Tuning an antibody against an RNA polymerase alpha C-terminal domain protein

The target's only cysteine sits in a loop between helices, amid a binding site that mixes small nonpolar side chains with acidic ones. The target is a Sphingobacterium protein containing an RNA polymerase alpha subunit C-terminal domain, and the binder is an antibody Fv. All structures and binding effects here are computed, not measured, and may be mistaken.

Target: MKEFEIDIYLEGVKTRINLRKMDYTSLRNLSLKLQRLLGDNRYIHELVLESDLFYFRQELSGKTVSALHKNGIITVADLMACSYGDLAAIGGLGNKSLSEISGFVKELGKWPIEF

Starting antibody: VH: QVHLVQSGSELKKPGASVKVSCKASGYTIYIRFYKWVRQAPGQGLEWMGWINTKTGKPAYAQGFTGRFVFSLDTSVDTAFLEISSLKTEDTGIYYCATNVLERSSDPRDPYTTRPVWGRGTLVTVSS VL: QSVLTQPPSASGTPGQSVNISCSGSSSNIGSNYVYWYQQLPGTAPKLLIYRNDERPSGVPDRFSGSKSDTSASLAISGLRSEDEADYYCATRDSGTGTVLFGGGTKLTVL

Predicted structure:
């Protein structure tokens, strides 16, 4: 049947998409992007917050994620619990990485509070 | 809500040691750093450094690399500041602080970050 | 070297406005966000302004911050007697990675 088929109108053109044919990574990324676009309910925000920073490789370089992981900062929630000063004090995060992180958190609609 | 509960006032003689505790209570899973700040009587705030809760690695500001030791007991969500070979100029209030991520009541912004400070521990060093 | 300079005192009468300055350098205020703390007598410092000019929830809009080049300013309009406190600016120094506090400004409301 059609439980996971949807019609999408894009610039007046109808396209039918079967969600079951998308790979898991694409589905997860689509879900996270929709949360940001449409505004979140509490459940959707929790899924983003518990997401591994690895899934945000378009926003955070591999070097940045690796340095965060080495310091126990694994998820979006872990990152947002850190101040800018906390992040600047850990090894492997230069000004470029800190700029990436600031942009990422700002894009999520959250602003880290500095000490 | 998260609170930092610090140990009570201490009266010490020069040459002794003191260990100040800073216990986190409430929803504590998103604490990554404990920060320490000193305030001598009638003076301003002075950054001492911090300790990473995941690695246990401390970092000390200049002037605090000797007699000052930050440590953790993660089993009870507690940070410690130990000062050895106490001097009279160590007299002051010692604050711990952290930045926490908390749930908000706003459905469009269900999580916020805020700083949390302990109330301070007065350490008095006198002959 | 890396020092944040504040006037040691400031004063005003109820209803007036006051500005408290904070002077630094390109390696601290010039490159990093500025924070302001209010410390009421006998209490822990309370965050008043973060990221140059933003207020945490619960801080009235008569408190405002600004930054230009290597200097920052805290403005308090509509002064009230309860604003009598010490005020500290703070920022990170990019060279050392440490947090700097200004020396503090004692505000008296006459």
């Amino acid at each position: 049947m059609k439980e996971f088929e949807i019609d999408i109108y894009l610039e007046g053109v109808k396209t039918r998409i079967n969600l079951r044919k998308m790979d898991y990574t694409s589905l997860r990324n689509l879900s996270l992007k929709l949360q940001r676009l449409l505004g979140d309910n509490r459940y959707i925000h929790e899924l983003v917050l518990e997401s591994d920073l690895f899934y945000f490789r378009q926003e955070l370089s591999g070097k940045t994620v690796s340095a965060l992981h080495k310091n126990g900062i694994i998820t979006v929630a872990d990152l947002m619990a850190c101040s800018y000063g906390d992040l600047a004090a850990i090894g492997g995060l230069g000004n470029k990485s800190l700029s990436e992180i600031s942009g990422f958190v700002k894009e999520l609609g959250k602003w880290p509070i500095e000490f | 809500q998260v609170h930092l509960v610090q140990s009570g006032s201490e009266l010490k003689k020069p040459g002794a040691s003191v260990k100040v505790s800073c216990k986190a209570s409430g929803y504590t899973i998103y604490i990554r750093f404990y920060k320490w700040v000193r305030q001598a009587p009638g003076q301003g705030l002075e950054w001492m450094g911090w300790i990473n809760t995941k690695t246990g690695k401390p970092a000390y500001a200049q002037g605090f690399t000797g007699r000052f030791v930050f440590s953790l007991d993660t089993s009870v969500d507690t940070a410690f500041l130990e000062i050895s070979s106490l001097k009279t100029e160590d007299t002051g209030i010692y604050y711990c602080a952290t930045n926490v991520l908390e749930r908000s009541s706003d459905p469009r912004d269900p999580y916020t970050t805020r700083p949390v400070w302990g109330r301070g521990t007065l350490v008095t060093v006198s002959s | 070297q890396s020092v944040l300079t504040q006037p040691p005192s400031a004063s005003g009468t109820p209803g007036q406005s006051v500005n408290i300055s904070c002077s630094g350098s390109s390696s601290n205020i010039g490159s990093n966000y500025v924070y302001w703390y209010q410390q009421l007598p006998g209490t822990a410092p309370k965050l008043l302004i973060y990221r140059n000019d933003e207020r945490p929830s619960g801080v009235p809009d008569r408190f405002s911050g600004s930054k230009s080049d290597t200097s920052a300013s805290l403005a308090i309009s509509g002064l009230r007697s309860e604003d009598e406190a010490d005020y500290y600016c703070a920022t990170r120094d990019s060279g050392t990675g440490t947090v700097l506090f200004g020396g503090g400004t004692k505000l008296t409301v006459l």

Antibody residues are marked HC (heavy chain) or LC (light chain) and numbered sequentially along each chain. Unmarked residues belong to the target. Each step modifies the current lead, the best design so far, and is judged against it.

1. What comes of tyrosine in place of HC Phe33 and phenylalanine in place of HC Tyr111? The pair is expected to hurt, and no reliable pose emerges. In CDR-H1, HC Phe33 lay against Cys82, Asp86 and Ile90, while in CDR-H3, HC Tyr111 hydrogen-bonded to Glu46. Burying one hydroxyl or removing the other could be responsible.

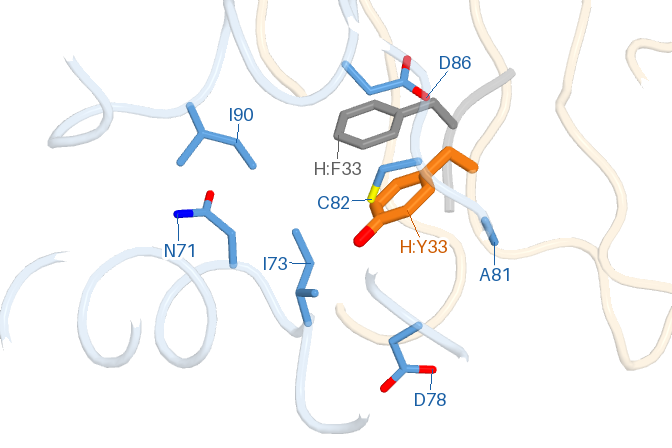
Tyrosine in place of HC Phe33 near Cys82, Asp86 and Ile90, with the old side chain gray, the new one orange and target residues blue. These views use one predicted model apiece and draw its polar contacts as dashes; the description keeps to bonds found in a majority of the models.

2. How about tryptophan in place of HC Tyr30 and alanine in place of HC Pro110? Little change is expected, so the lead stands. The tryptophan keeps CDR-H1 against Ala77 but loses a hydrogen bond to Glu50. The alanine gives up proline's contacts with Arg42 and His45, only grazing other residues.

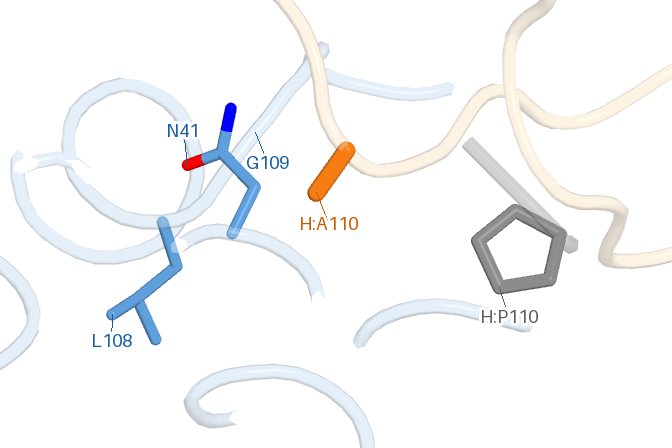
Alanine in place of HC Pro110 near Asn41, Leu108 and Gly109, with the old binder laid onto the new pose.

3. What follows from asparagine in place of HC Arg32, aspartate in place of HC Asn52 and leucine in place of HC Tyr111? These are expected to hurt, leaving the pose uncertain. They remove a salt bridge to Asp78, put a charge beside Asn71, and take away the ring that met His45, Glu46 and Leu49. Their effects cannot be separated.

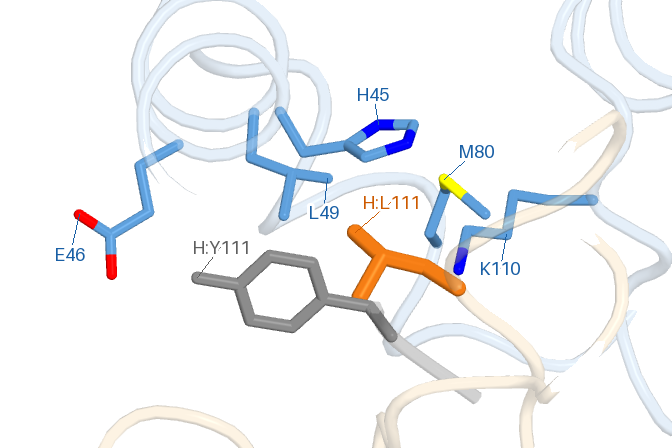
Leucine in place of HC Tyr111 near His45, Glu46 and Leu49, with the variant laid onto the earlier pose.

4. What about glutamine in place of HC Arg32 and alanine in place of LC Arg51? This is expected to help and becomes the current lead. The glutamine forgoes the Asp78 salt bridge, keeps Cys82 and picks up Ile73, while the CDR-L2 alanine lets go of Trp111. A neutral side chain may suit the nonpolar Ile73 and Cys82 better, though either mutation could supply the gain.

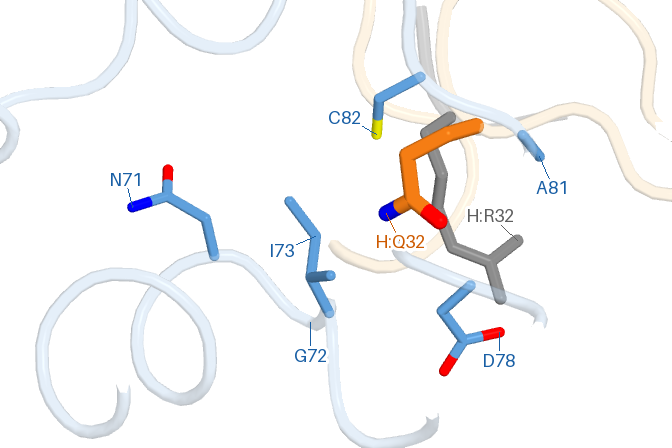
Glutamine in place of HC Arg32 near Ile73, Asp78 and Cys82.

5. Does tyrosine in place of HC Thr28 matter? It is expected to hurt. Neither side chain holds a steady target contact, but HC Tyr30 moves from Ala77 to Asp78 and Ala81, HC Phe33 loses Ile90, and HC Thr55 loses Asn71. The added bulk may disturb how CDR-H1 sits.

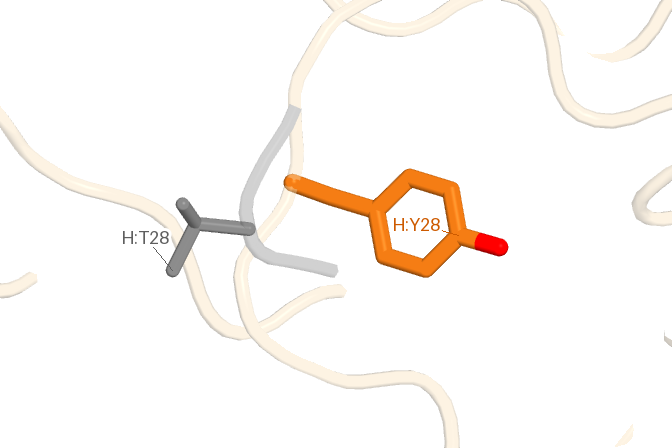
Tyrosine in place of HC Thr28, with no target residue close enough to draw.

6. How does the design take histidine in place of HC Trp50, tryptophan in place of HC Leu101 and isoleucine in place of HC Thr113? Together they are expected to hurt. The CDR-H2 histidine keeps Asp86 but loses Ala89, and the isoleucine adds Trp111. The new tryptophan meets Leu49 and abandons leucine's patch of Ala77, Met80 and Ala81, perhaps being too large for it.

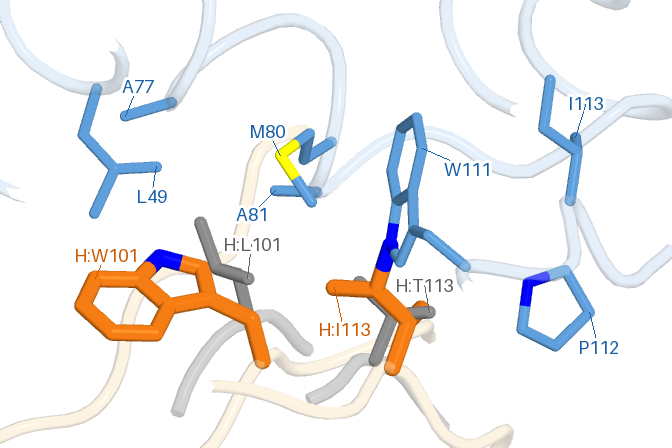
Tryptophan in place of HC Leu101 and isoleucine in place of HC Thr113, near Leu49, Met80 and Trp111.

7. And tyrosine in place of HC Lys35, with isoleucine in place of LC Pro56? Predicted binding stays about level, and neither is kept. A salt bridge to Asp86 becomes a hydrogen bond with packing, and the isoleucine reaches Ile113. Asp86 may accept a neutral donor, unless new contacts mask a loss.

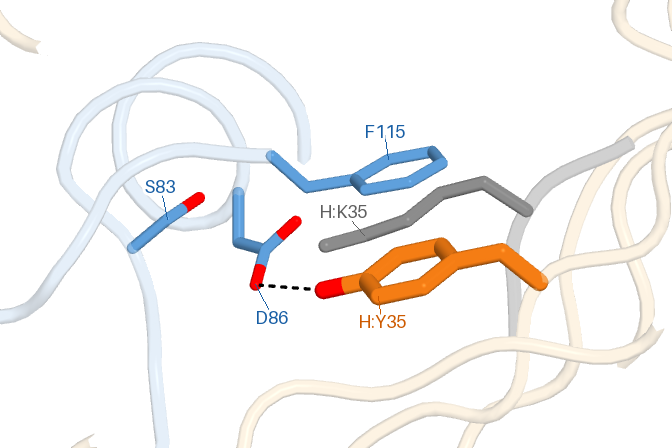
Tyrosine in place of HC Lys35 near Ser83, Asp86 and Phe115.

8. What happens with glycine in place of HC Tyr30, serine in place of HC Tyr111 and arginine in place of LC Tyr50? The combination is expected to hurt. The framework arginine gains a salt bridge to Glu114, but the heavy chain loses its rings on Ala77 and Leu49, and the serine meets Trp111 instead. The lost packing plausibly outweighs the new charge pair.

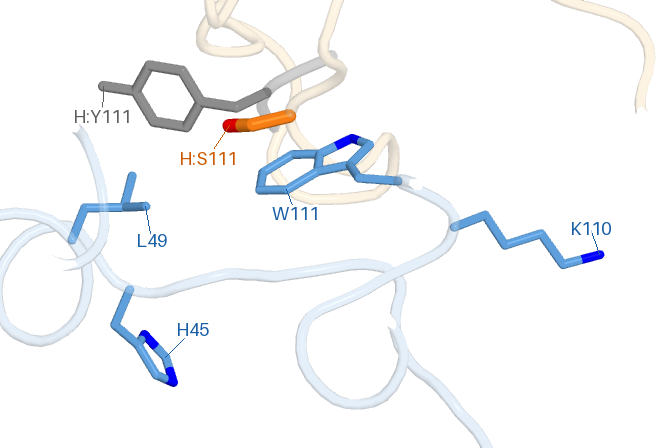
Serine in place of HC Tyr111 near Leu49 and Trp111.

9. What of phenylalanine in place of HC Tyr34 and histidine in place of LC Arg92? No real difference is expected, and the lead is unchanged. HC position 34 has no steady target contact either way. In CDR-L3, histidine trades a hydrogen bond to the Ala88 backbone for added packing on Ala89, possibly an even exchange.

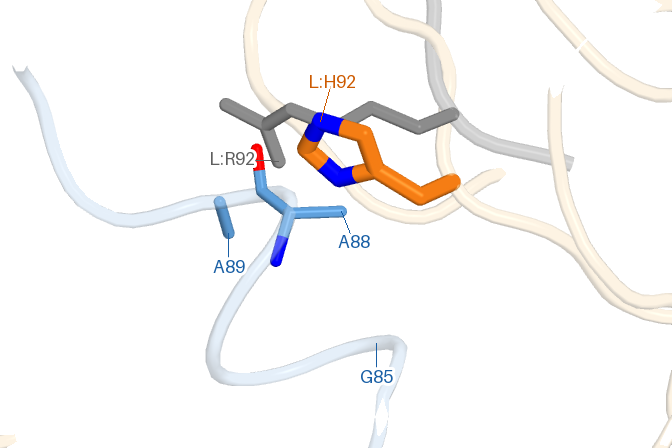
Histidine in place of LC Arg92 near Gly85, Ala88 and Ala89.

10. Where do glutamine in place of HC Pro107 and phenylalanine in place of HC Arg114 take the design? They are expected to hurt. The proline rested on Arg42, which glutamine only brushes, and the phenylalanine finds no lasting partner. Losing proline's rigidity might also loosen CDR-H3.

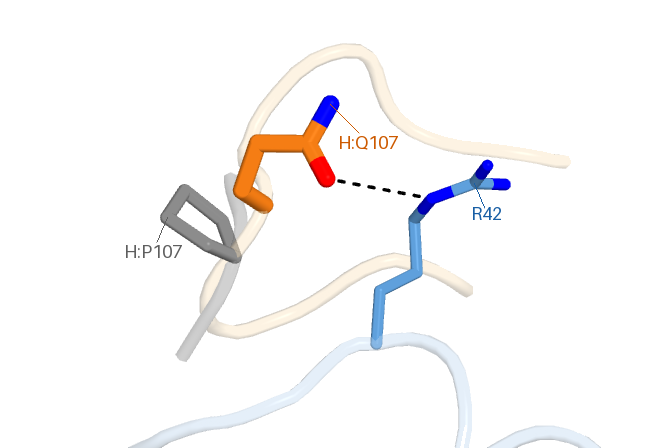
Glutamine in place of HC Pro107 near Arg42.

11. What does aspartate in place of LC Tyr35 do? It is expected to help and is carried forward. The CDR-L1 tyrosine lay against Glu114, whereas aspartate makes no steady contact. Elsewhere, HC Pro110 regains Arg42. The binder may settle differently, but the contacts do not clearly explain the gain.

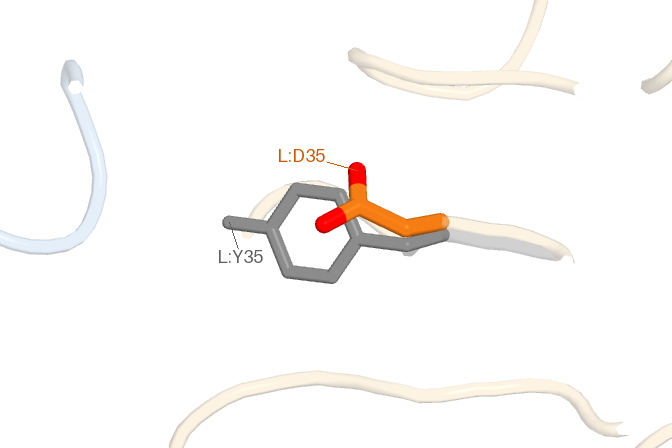
Aspartate in place of LC Tyr35, with the old binder laid onto the new pose and no target residue close enough to draw.

12. How do tryptophan in place of HC Tyr30, tyrosine in place of HC Pro110 and phenylalanine in place of HC Pro115 fare? They are expected to help, and all three join the current lead. The tryptophan stays on Ala77, and the phenylalanine has no steady contact. The new tyrosine keeps Arg42 and trades His45 for Tyr43, neighbors that suit an aromatic ring. That could explain the gain, but it is never tested alone.

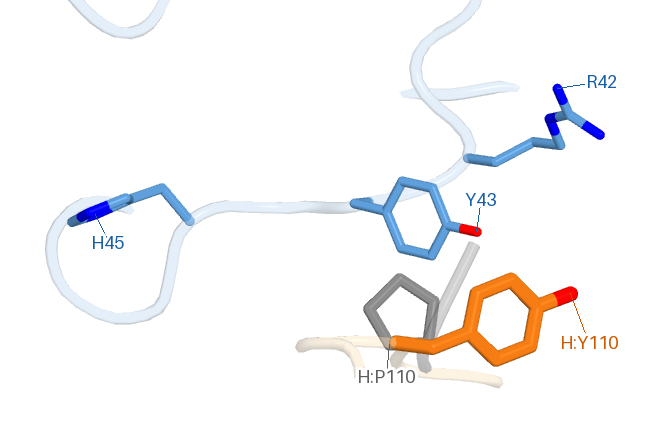
Tyrosine in place of HC Pro110 near Arg42, Tyr43 and His45.

13. What results from histidine in place of HC Asn52, tyrosine in place of HC Thr55 and proline in place of HC Leu101? These are expected to hurt badly, and no dependable pose is found. HC Asn52 hydrogen-bonded to the Asn71 backbone, with HC Thr55 packed alongside. Larger side chains may crowd that spot, while proline removes leucine's reach to Ala77, Met80 and Ala81.

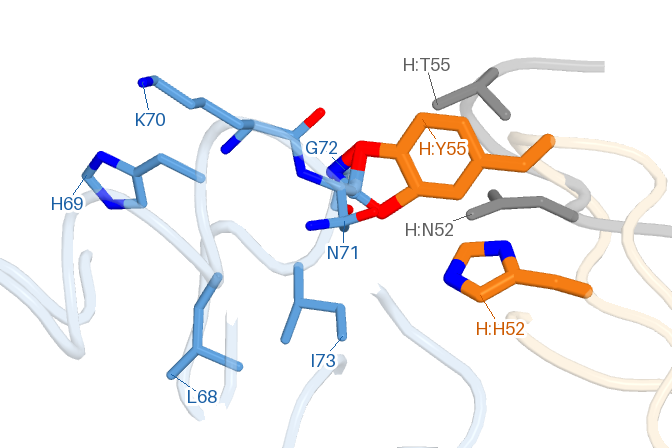
Histidine in place of HC Asn52 and tyrosine in place of HC Thr55, near Lys70, Asn71 and Gly72.

14. What about proline in place of HC Ile31, asparagine in place of HC Trp50 and glycine in place of HC Arg108? The set is expected to hurt greatly. Tryptophan covered Asp86, Ala89 and Ile90, while asparagine scarcely reaches Asp86. The pose shifts, and HC Gln32 loses Asn71 and Ile73. The missing ring is a likely cause, although proline and glycine could reshape their loops without touching the target.

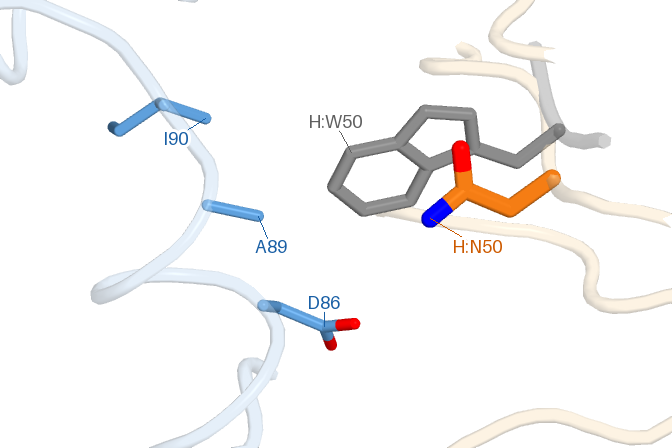
Asparagine in place of HC Trp50 near Asp86, Ala89 and Ile90.

15. How does glutamate in place of HC Asn52 work with lysine in place of HC Arg114? The pair is expected to hurt. HC position 114 stays out of steady contact, but the glutamate loses the hydrogen bond to the Asn71 backbone, and HC Gln32 and HC Thr55 also release Asn71. A carboxylate cannot donate to a backbone carbonyl as an amide can, which may be the trouble.

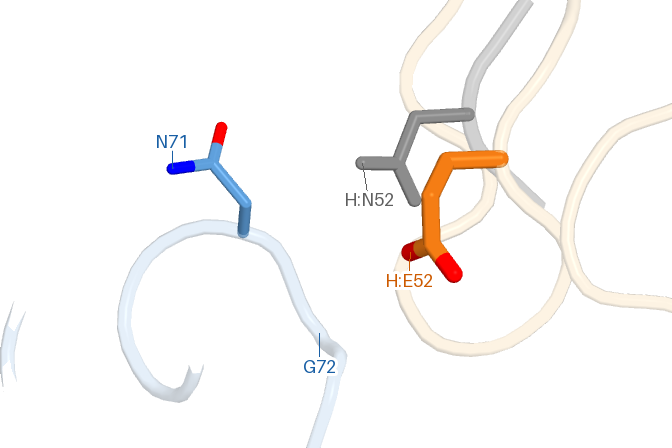
Glutamate in place of HC Asn52 near Asn71 and Gly72.

16. What is the effect of serine in place of HC Asn99? It is expected to hurt severely, with no trustworthy pose. The asparagine only skims Ala81, Ser83 and Asp86, so contacts alone do not explain this. It may support the base of CDR-H3.

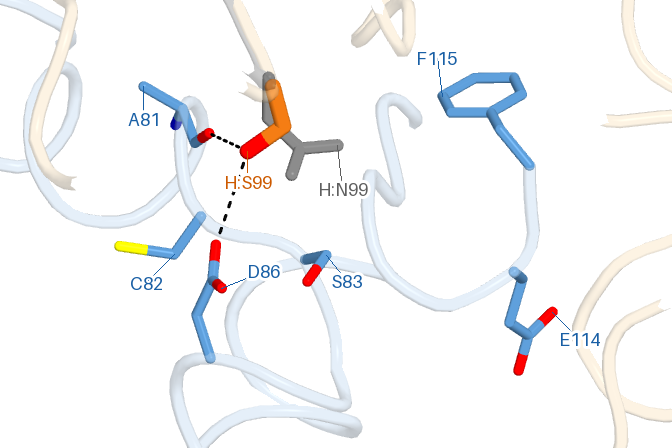
Serine in place of HC Asn99 near Ala81, Ser83 and Asp86.

The best design is the lead from step 12, which also carries the mutations of steps 4 and 11. It is predicted to bind far better than the start, with a confidently modelled interface.

Final antibody: VH: QVHLVQSGSELKKPGASVKVSCKASGYTIWIQFYKWVRQAPGQGLEWMGWINTKTGKPAYAQGFTGRFVFSLDTSVDTAFLEISSLKTEDTGIYYCATNVLERSSDPRDYYTTRFVWGRGTLVTVSS VL: QSVLTQPPSASGTPGQSVNISCSGSSSNIGSNYVDWYQQLPGTAPKLLIYANDERPSGVPDRFSGSKSDTSASLAISGLRSEDEADYYCATRDSGTGTVLFGGGTKLTVL

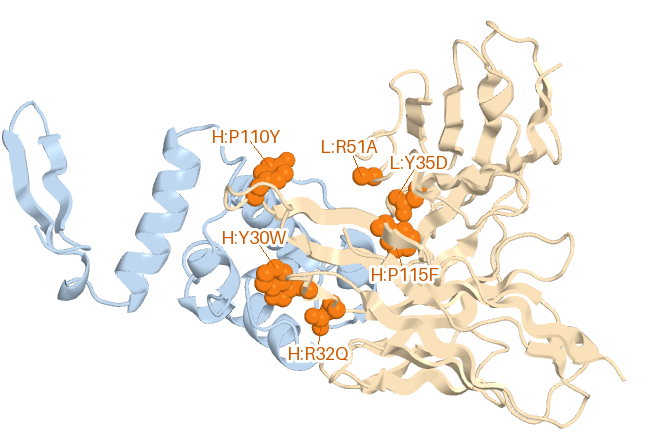
The final complex, with the target pale blue, the binder pale orange and side chains that differ from the start as orange spheres.

The predictions favor nonpolar cover across the middle of this site: HC Trp30 on Ala77, HC Leu101 on Ala77, Met80 and Ala81, HC Phe33 on Cys82 and Ile90, and HC Trp50 on Ala89 and Ile90. They favor neutral amides, HC Gln32 and HC Asn52, at the Asn71 backbone, and aromatic rings from HC Tyr110 on Arg42 and Tyr43 and HC Tyr111 on Leu49. Positive side chains meet the acids: HC Lys35 and LC Arg92 at Asp86, HC Lys54 at Asp78, and HC Arg103 at Glu46, though the first two appear replaceable.

On the evidence of single mutations, the predictions favor aspartate over tyrosine at LC position 35, and disfavor tyrosine at HC position 28 and serine at HC position 99. Less certainly, because those mutations came in groups, they argue against shrinking HC Trp50 or replacing HC Asn52, HC Leu101 or HC Tyr111.